Target, a metallophosphoesterase from Bacillales: MLTKEKILLDSKVVQKPGNIVSDMDGEKVMLNIDNGNYYNLGEIGGVIWEMIKEPISIERLIYMLMEEFDVEKKDCESHLISFLTNLSSECLIEVLNR

Starting binder, a nanobody: QLQLVETGGGLVKPGGSLRLSCVVSGFDISSNEMAWVRQAPGKELEWVSSIIALFKRTYYEDSVKGRFTISTDNAKNTLYLQMSSLKPEDTAVYYCARIDLGFSRIDYWGQGTQVTVSS

In silico complex, binder last:
């Protein structure tokens, strides 16, 4: 049984390889080659996915989203951590806690 | 802990209106993707509408566009579905749901509220 990685503000995240990604009218839909599952990231999830092509901290992600959207920091943090935790639990991203 | 409680269903004639409410406890609806889904007798669950209030994004299934409006009152942690120009095809049990972010699947849902549109 694998323990979920804990995502902190200074954690970095990055896409794992092995996904076939389609852009469907601003939404990202992915097929993971290894597990055969489809994932619909949606519009906002697709934006976040593009931001994590290279390792990036949660704190920086929050500021990028605040710059693009009119959102409060703490609510954005809550949404982002929940979303990334879901991706991590499906092994779609790597969490770097150093 | 987590609870989603739908109200506001009922019997209404075609062309009528109803407003569904969903009071949520245990998490903030504003930072989550919330949805209304429905199930007509003997049919599969059907997604109706979603909202991500934090990002001011709303989404609608084609057959309800222009007739239904999803909204939130974040201070009351309450999700709404304003339904107008109701049709017999809208008859279903309507459920308030939280969508597991990034996966287009329900991780929590309520008990449902019956909407019946009949002449």
């Amino acid at each position: 049984m694998l323990t979920k990685e804990k995502i902190l503000l200074d954690s970095k995240v990055v896409q794992k390889p092995g996904n076939i990604v389609s852009d469907m009218d601003g939404e990202k839909v992915m097929l993971n080659i290894d597990n055969g599952n489809y994932y619909n990231l949606g519009e906002i999830g697709g934006v976040i996915w593009e931001m994590i092509k290279e390792p990036i901290s949660i704190e920086r992600l929050i500021y990028m989203l605040m710059e693009e959207f009119d959102v409060e920091k703490k609510d954005c943090e809550s949404h982002l951590i929940s979303f990334l935790t879901n991706l991590s639990s499906e092994c779609l991203i790597e969490v770097l806690n150093r | 802990q987590l609870q989603l409680v739908e109200t506001g269903g009922g019997l209404v004639k075609p062309g009528g209106s109803l407003r569904l409410s969903c009071v949520v406890s245990g998490f903030d609806i504003s930072s989550n993707e919330m949805a209304w889904v429905r199930q007509a007798p003997g049919k599969e669950l059907e997604w109706v509408s979603s909202i991500i209030a934090l990002f001011k994004r709303t989404y609608y299934e084609d057959s309800v566009k222009g007739r239904f409006t999803i909204s939130t009152d974040n201070a009351k942690n309450t999700l709404y579905l304003q339904m107008s120009s109701l049709k017999p095809e809208d008859t279903a049990v309507y459920y308030c749901a939280r969508i597991d972010l990034g996966f287009s699947r329900i991780d929590y849902w309520g008990q449902g509220t019956q909407v019946t549109v009949s002449s």

The site is mostly helical, with contributions from strands and a loop. The binder's CDR2 loop covers target I44, F69, V71 and H79 and forms salt bridges to E43 and D70, while CDR3 meets target Y39, H79, F83, N86 and E90. Residues are numbered sequentially along each chain, not by an antibody scheme. All structures and outcomes here are computed predictions, not measurements. Each variant is built on, and compared with, the best design so far, called the current lead.

## Variant 1: position 103

If I introduce F to Q at position 103, does predicted binding go down? Yes, it drops. F103 rests against target Y39, N86, L87 and E90, whereas Q103 cannot be placed reliably. This patch probably prefers a nonpolar partner. The starting design remains the current lead.

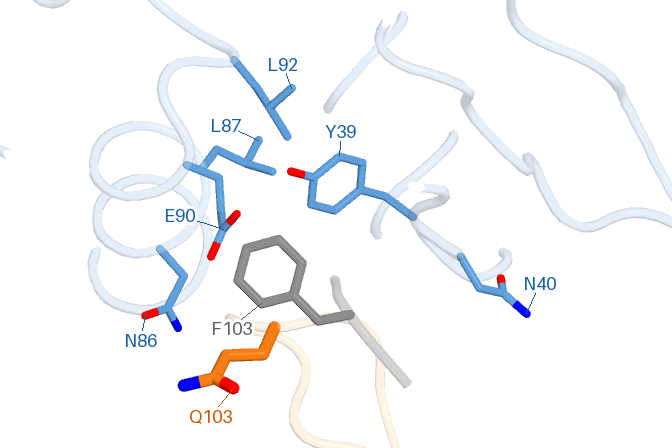
F to Q at position 103 beside target Y39, N86, L87 and E90, with the old side chain gray, the new one orange and target residues blue. The close-ups each come from a single predicted structure, whose polar contacts are dashed; the text counts only contacts that most of the models share.

## Variant 2: positions 100 and 103

Might a variant with D to I at position 100 and F to L at position 103 be expected to bind more poorly? No; it should bind far better, and it becomes the current lead. I100 only grazes target N86, to which D100 hydrogen-bonds. L103 keeps target Y39, N86 and E90 but loses L87, while binder S104 gains a hydrogen bond to the target's N40 backbone. These contacts do not readily explain so large a gain, and this comparison cannot divide the credit.

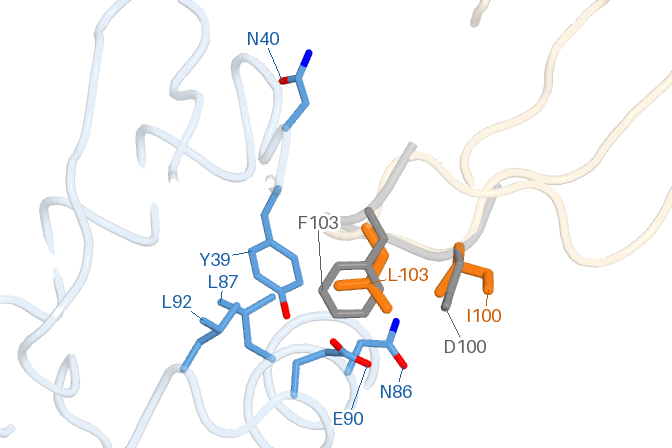
D to I at position 100 and F to L at position 103, near target Y39, N40, N86 and E90.

## Variant 3: positions 54 and 100

Were the binder to carry L to I at position 54 and I to F at position 100, how would it fare? Likely worse than the current lead. I54 keeps target D75 and H79 but loses V71, and binder S31 loses its backbone hydrogen bond to H79. F100 sits more fully against target N86 than I100 does. Either mutation could be responsible.

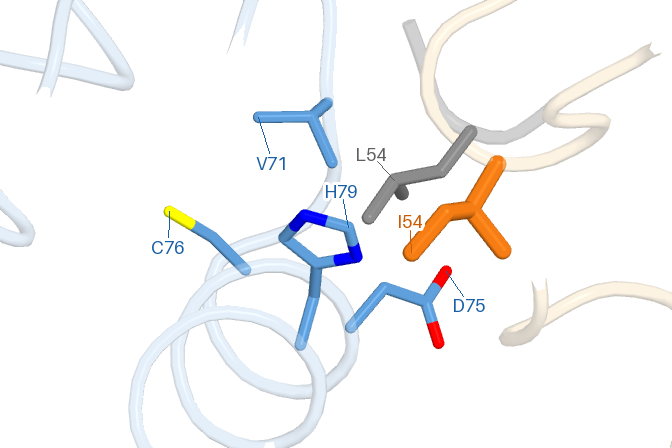
L to I at position 54, near target V71, D75 and H79.

## Variant 4: position 101

Does L to E at position 101 gain or lose affinity? It is predicted to lose affinity. E101 retains leucine's contacts with target H79, F83 and N86 and adds a hydrogen bond to H79, but binder S31 and L54 lose contacts. Burying a carboxylate against target F83 probably costs more than the new bond repays.

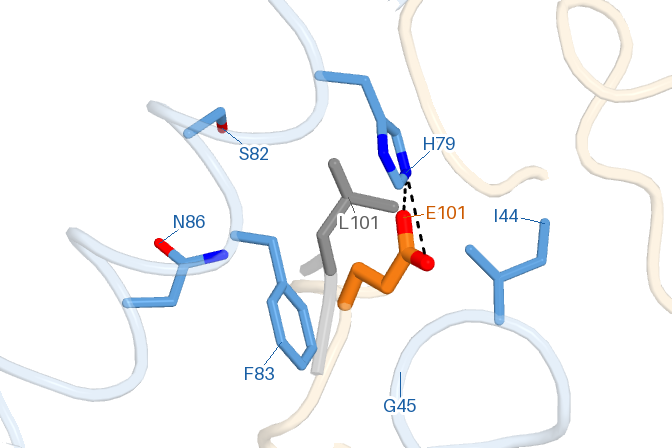
L to E at position 101, near target H79, F83 and N86.

## Variant 5: position 104

Gain, loss or no change from S to G at position 104? A large predicted gain, making this the current lead. Serine's hydrogen bond to target N40 gives way to a glancing contact. Binder I52 now reaches target H79 and binder F55 reaches target C76, although binder S31 and L54 lose contacts. Glycine's backbone freedom may let the binder settle differently.

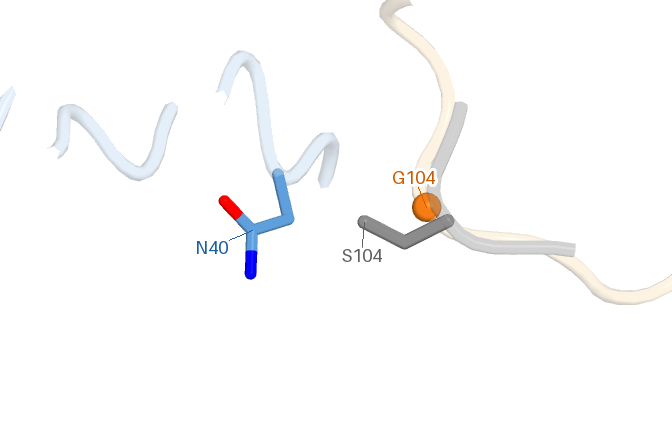
S to G at position 104, beside target N40.

## Variant 6: position 54

If I introduce L to S at position 54, does predicted binding go down? No, it goes up, and the mutation is carried forward. By now L54 lies only against target D75. Serine keeps that contact, and binder K56 gains packing against target D70. A small polar group plausibly suits the acidic neighbour better than leucine's bulk.

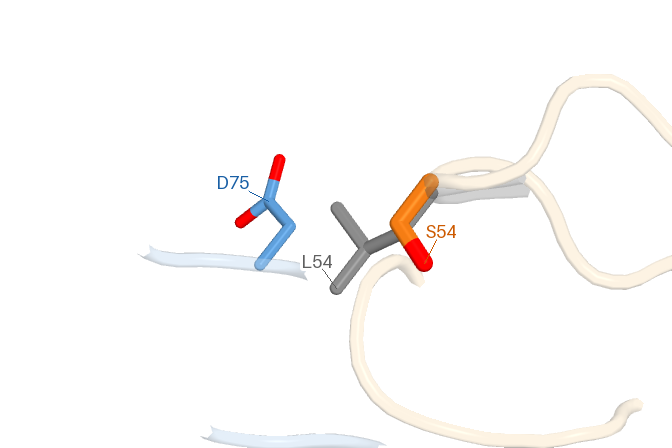
L to S at position 54, beside target D75.

## Variant 7: position 102

Might G to S at position 102 be expected to weaken binding? Yes, poorer binding is expected. G102 skims target Y39, N40, L41, F83 and L87, while serine presses against F83 and L87. Its hydroxyl may be poorly satisfied beside these nonpolar side chains.

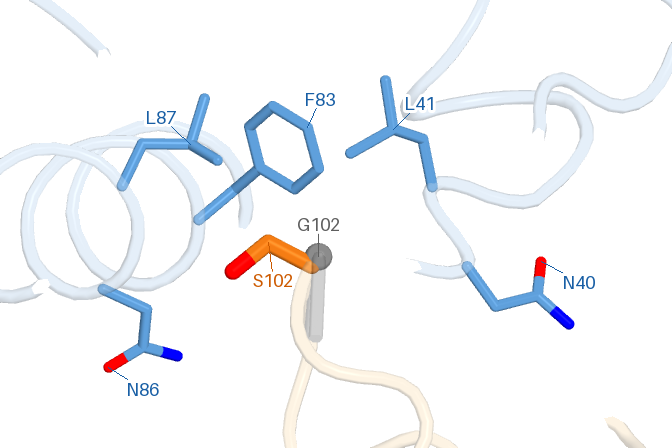
G to S at position 102, near target F83 and L87.

## Variant 8: position 102

Were the binder to carry G to A at position 102, how would it fare? Likely on par with the current lead, so glycine stays. Alanine replaces glycine's light contacts with packing against target F83 and L87 and a backbone hydrogen bond to N40, while binder I100 loses target N86. There seems to be room for a methyl group, but no net reward.

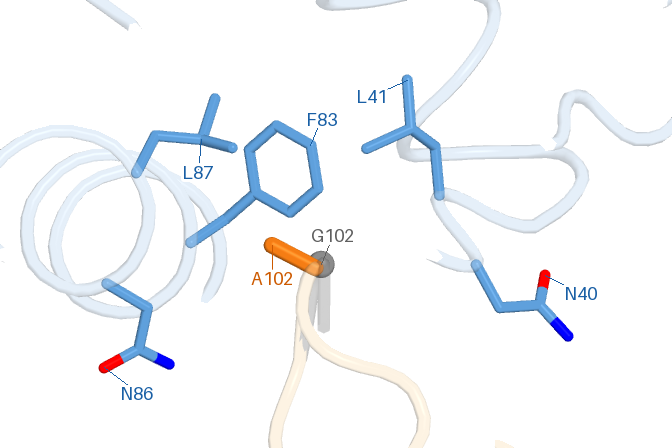
G to A at position 102, near target N40, F83 and L87.

## Variant 9: positions 102 and 105

Does combining G to S at position 102 with R to T at position 105 gain or lose affinity? It loses predicted affinity. S102 meets target F83, L87 and the N40 backbone, but T105 gives up arginine's salt bridge to target E90, and binder I100 and L103 lose target N86. Serine alone is already unfavorable, so the salt bridge's share is unclear.

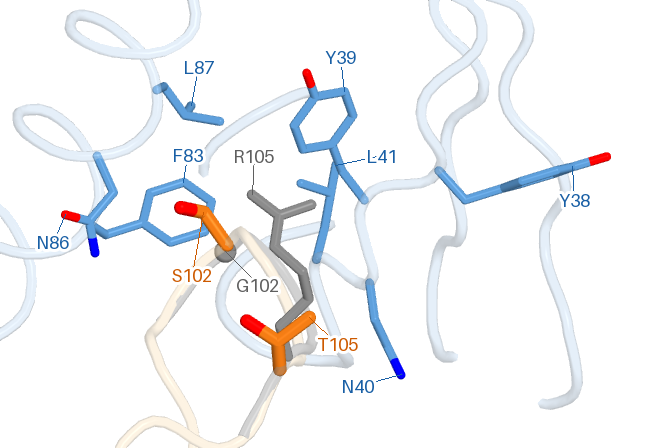
G to S at position 102 and R to T at position 105, with target N40, F83 and L87.

## Variant 10: position 102

Gain, loss or no change from G to P at position 102? A predicted loss. Proline makes fuller contact than glycine, lying against target Y39, F83, N86 and L87 and hydrogen-bonding to the N40 backbone. Yet binder I100, L101 and L103 all lose packing, which suggests that the rigid ring displaces its neighbours.

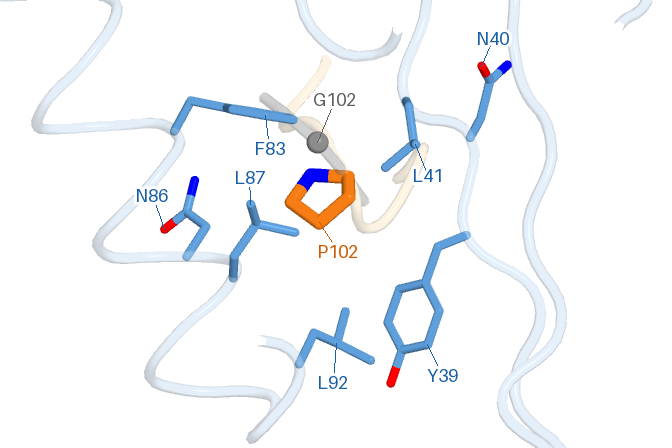
G to P at position 102, near target Y39, F83, N86 and L87.

## Variant 11: positions 103 and 105

If I introduce L to Y at position 103 and R to N at position 105, does predicted binding go down? Yes, it drops. Y103 adds hydrogen bonds to target E90 and the N40 backbone but loses leucine's contact with N86. N105 forfeits the salt bridge to target E90. Either loss might outweigh the new bonds.

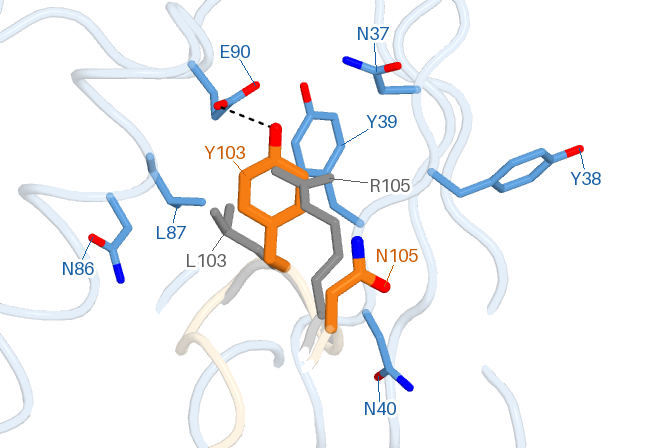
L to Y at position 103 and R to N at position 105, with target Y39, N40 and E90.

## Variant 12: positions 31 and 54

Might a variant with S to V at both positions 31 and 54 bind more poorly? No; predicted binding is similar, and both serines stay. Unlike S31, V31 touches target D75 and hydrogen-bonds through its backbone to H79. V54 keeps target D75 and adds V71. The extra contacts bring no evident net benefit.

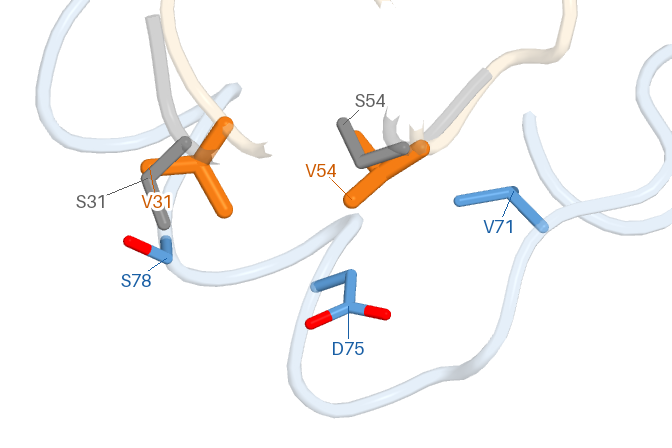
S to V at positions 31 and 54, near target V71 and D75.

## Variant 13: position 103

Were the binder to carry L to I at position 103, how would it fare? Likely level with the current lead, which keeps its leucine. Isoleucine covers the same target residues, Y39, N86 and E90, and adds a backbone hydrogen bond with N40. The patch appears to accept either aliphatic shape.

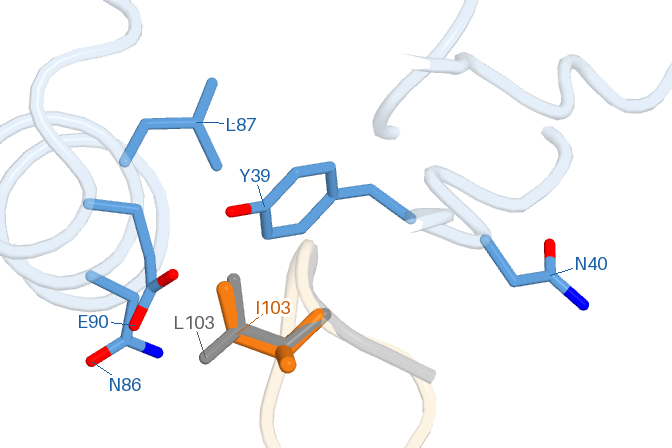
L to I at position 103, near target Y39, N40, N86 and E90.

## Variant 14: position 55

Does F to V at position 55 gain or lose affinity? It is predicted to lose a great deal. F55 spans target I44, F69, V71, C76 and H79. Valine misses F69 and C76, and binder I52 also loses target I44. This largely hydrophobic surface probably needs the ring's reach.

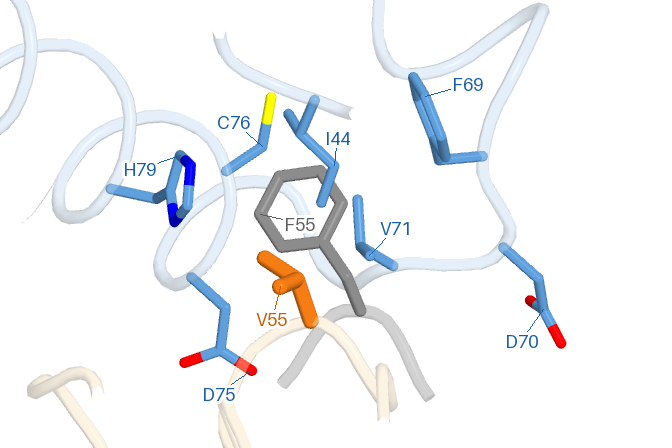
F to V at position 55, among target I44, F69, V71, C76 and H79.

## Variant 15: position 103

Gain, loss or no change from L to H at position 103? A loss is expected. Histidine leaves leucine's place against target Y39, N86 and E90 and hydrogen-bonds to target E27 instead. As with glutamine, a polar side chain seems ill suited to holding this patch.

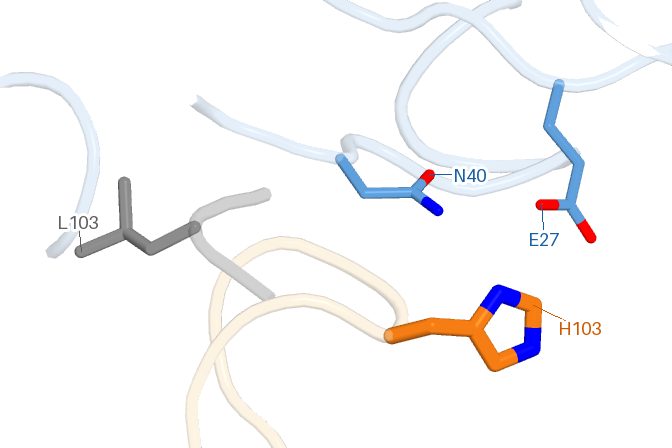
L to H at position 103, near target E27 and N40, with the old binder overlaid on the new pose.

## Variant 16: positions 100 and 103

If I introduce I to D at position 100 and L to I at position 103, does predicted binding go down? Yes, it drops sharply. D100 merely brushes target N86, where I100 packs, and I103 leaves target Y39, N86 and E90, making only a backbone hydrogen bond with N40. Since I103 alone is neutral, aspartate is the likely cause, perhaps because its charge unsettles the loop. This also suggests that I100 contributes to the gain in variant 2.

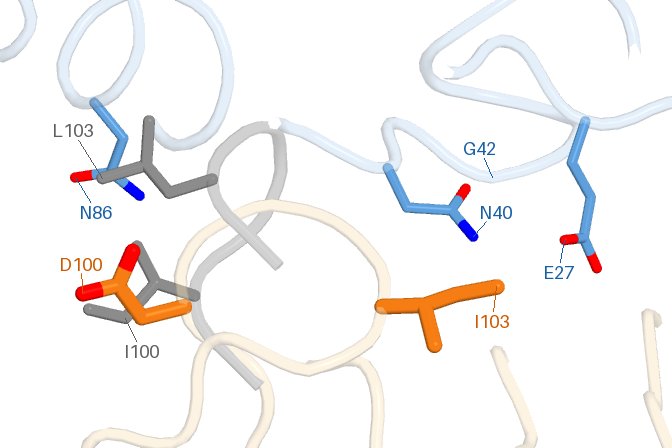
I to D at position 100 and L to I at position 103, near target E27, N40 and N86, with the old binder overlaid on the new pose.

## Variant 17: positions 102 and 105

Might G to Y at position 102 with R to L at position 105 weaken binding? Yes, far poorer binding is expected. Tyrosine extends beyond glycine's place to target I44, G45, I48 and H79, while binder L101 loses target F83 and N86. L105 cannot keep the salt bridge to target E90. Despite new hydrogen bonds elsewhere, crowding and the lost charge may both hurt.

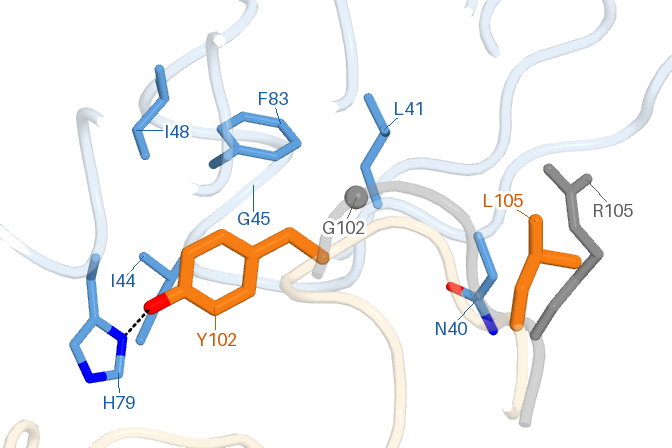
G to Y at position 102 and R to L at position 105, with target I44, I48, H79 and F83.

## Variant 18: positions 101 and 102

Were the binder to carry L to F at position 101 and G to F at position 102, how would it fare? Likely far worse than the current lead. F102 lodges against target L41, I44, G45 and F83, while F101 keeps only target H79, losing F83 and the backbone bond to N86. Adjacent rings probably overfill this space.

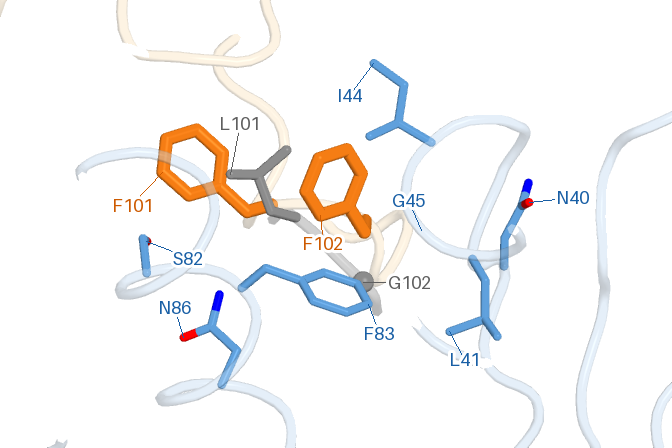
L to F at position 101 and G to F at position 102, near target L41, I44, F83 and N86.

## Variant 19: positions 101 and 105

Does pairing L to W at position 101 with R to N at position 105 gain or lose affinity? Predicted affinity falls steeply. Tryptophan keeps leucine's contacts and adds target I44 and I48, while N105 loses the salt bridge to target E90. Excess bulk, the missing charge or both could be responsible.

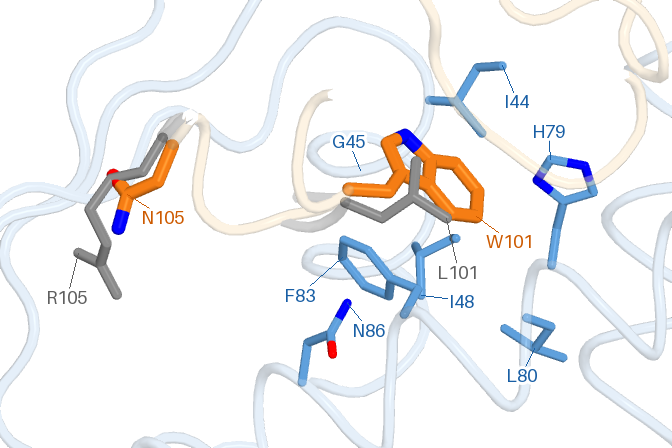
L to W at position 101 and R to N at position 105, with target I44, I48, H79 and F83.

## What this target wants

The best design overall is variant 6, predicted to bind far better than the start, with a confidently modelled interface. It carries L to S at position 54, D to I at position 100, F to L at position 103 and S to G at position 104.

Its sequence is: QLQLVETGGGLVKPGGSLRLSCVVSGFDISSNEMAWVRQAPGKELEWVSSIIASFKRTYYEDSVKGRFTISTDNAKNTLYLQMSSLKPEDTAVYYCARIILGLGRIDYWGQGTQVTVSS

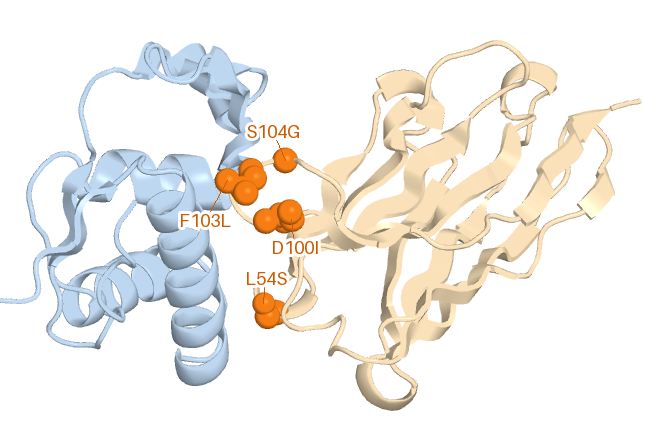
The final complex, with the target pale blue, the binder pale orange and side chains that differ from the start as orange spheres.

The predictions favor nonpolar anchors in both loops. In CDR2, that means a large ring at position 55 against target I44, F69, V71, C76 and H79, supported by binder I52, with a small residue such as serine at 54. In CDR3, they favor isoleucine over aspartate at 100, leucine at 101 against target H79 and F83, and leucine or isoleucine at 103 against target Y39. Position 102 does best as glycine or alanine, and 104 prefers glycine to serine.

Around these anchors, binder K56, R57 and R105 pair with target D70, E43 and E90 respectively, and binder Y59 hydrogen-bonds to E43. None is tested alone, though every variant lacking R105 fares worse. The predictions argue against shrinking position 55, placing acids at 100 or 101, using polar residues at 103, or putting serine or proline at 102. Large rings at 101 or 102 also look risky, although they appear only alongside other mutations.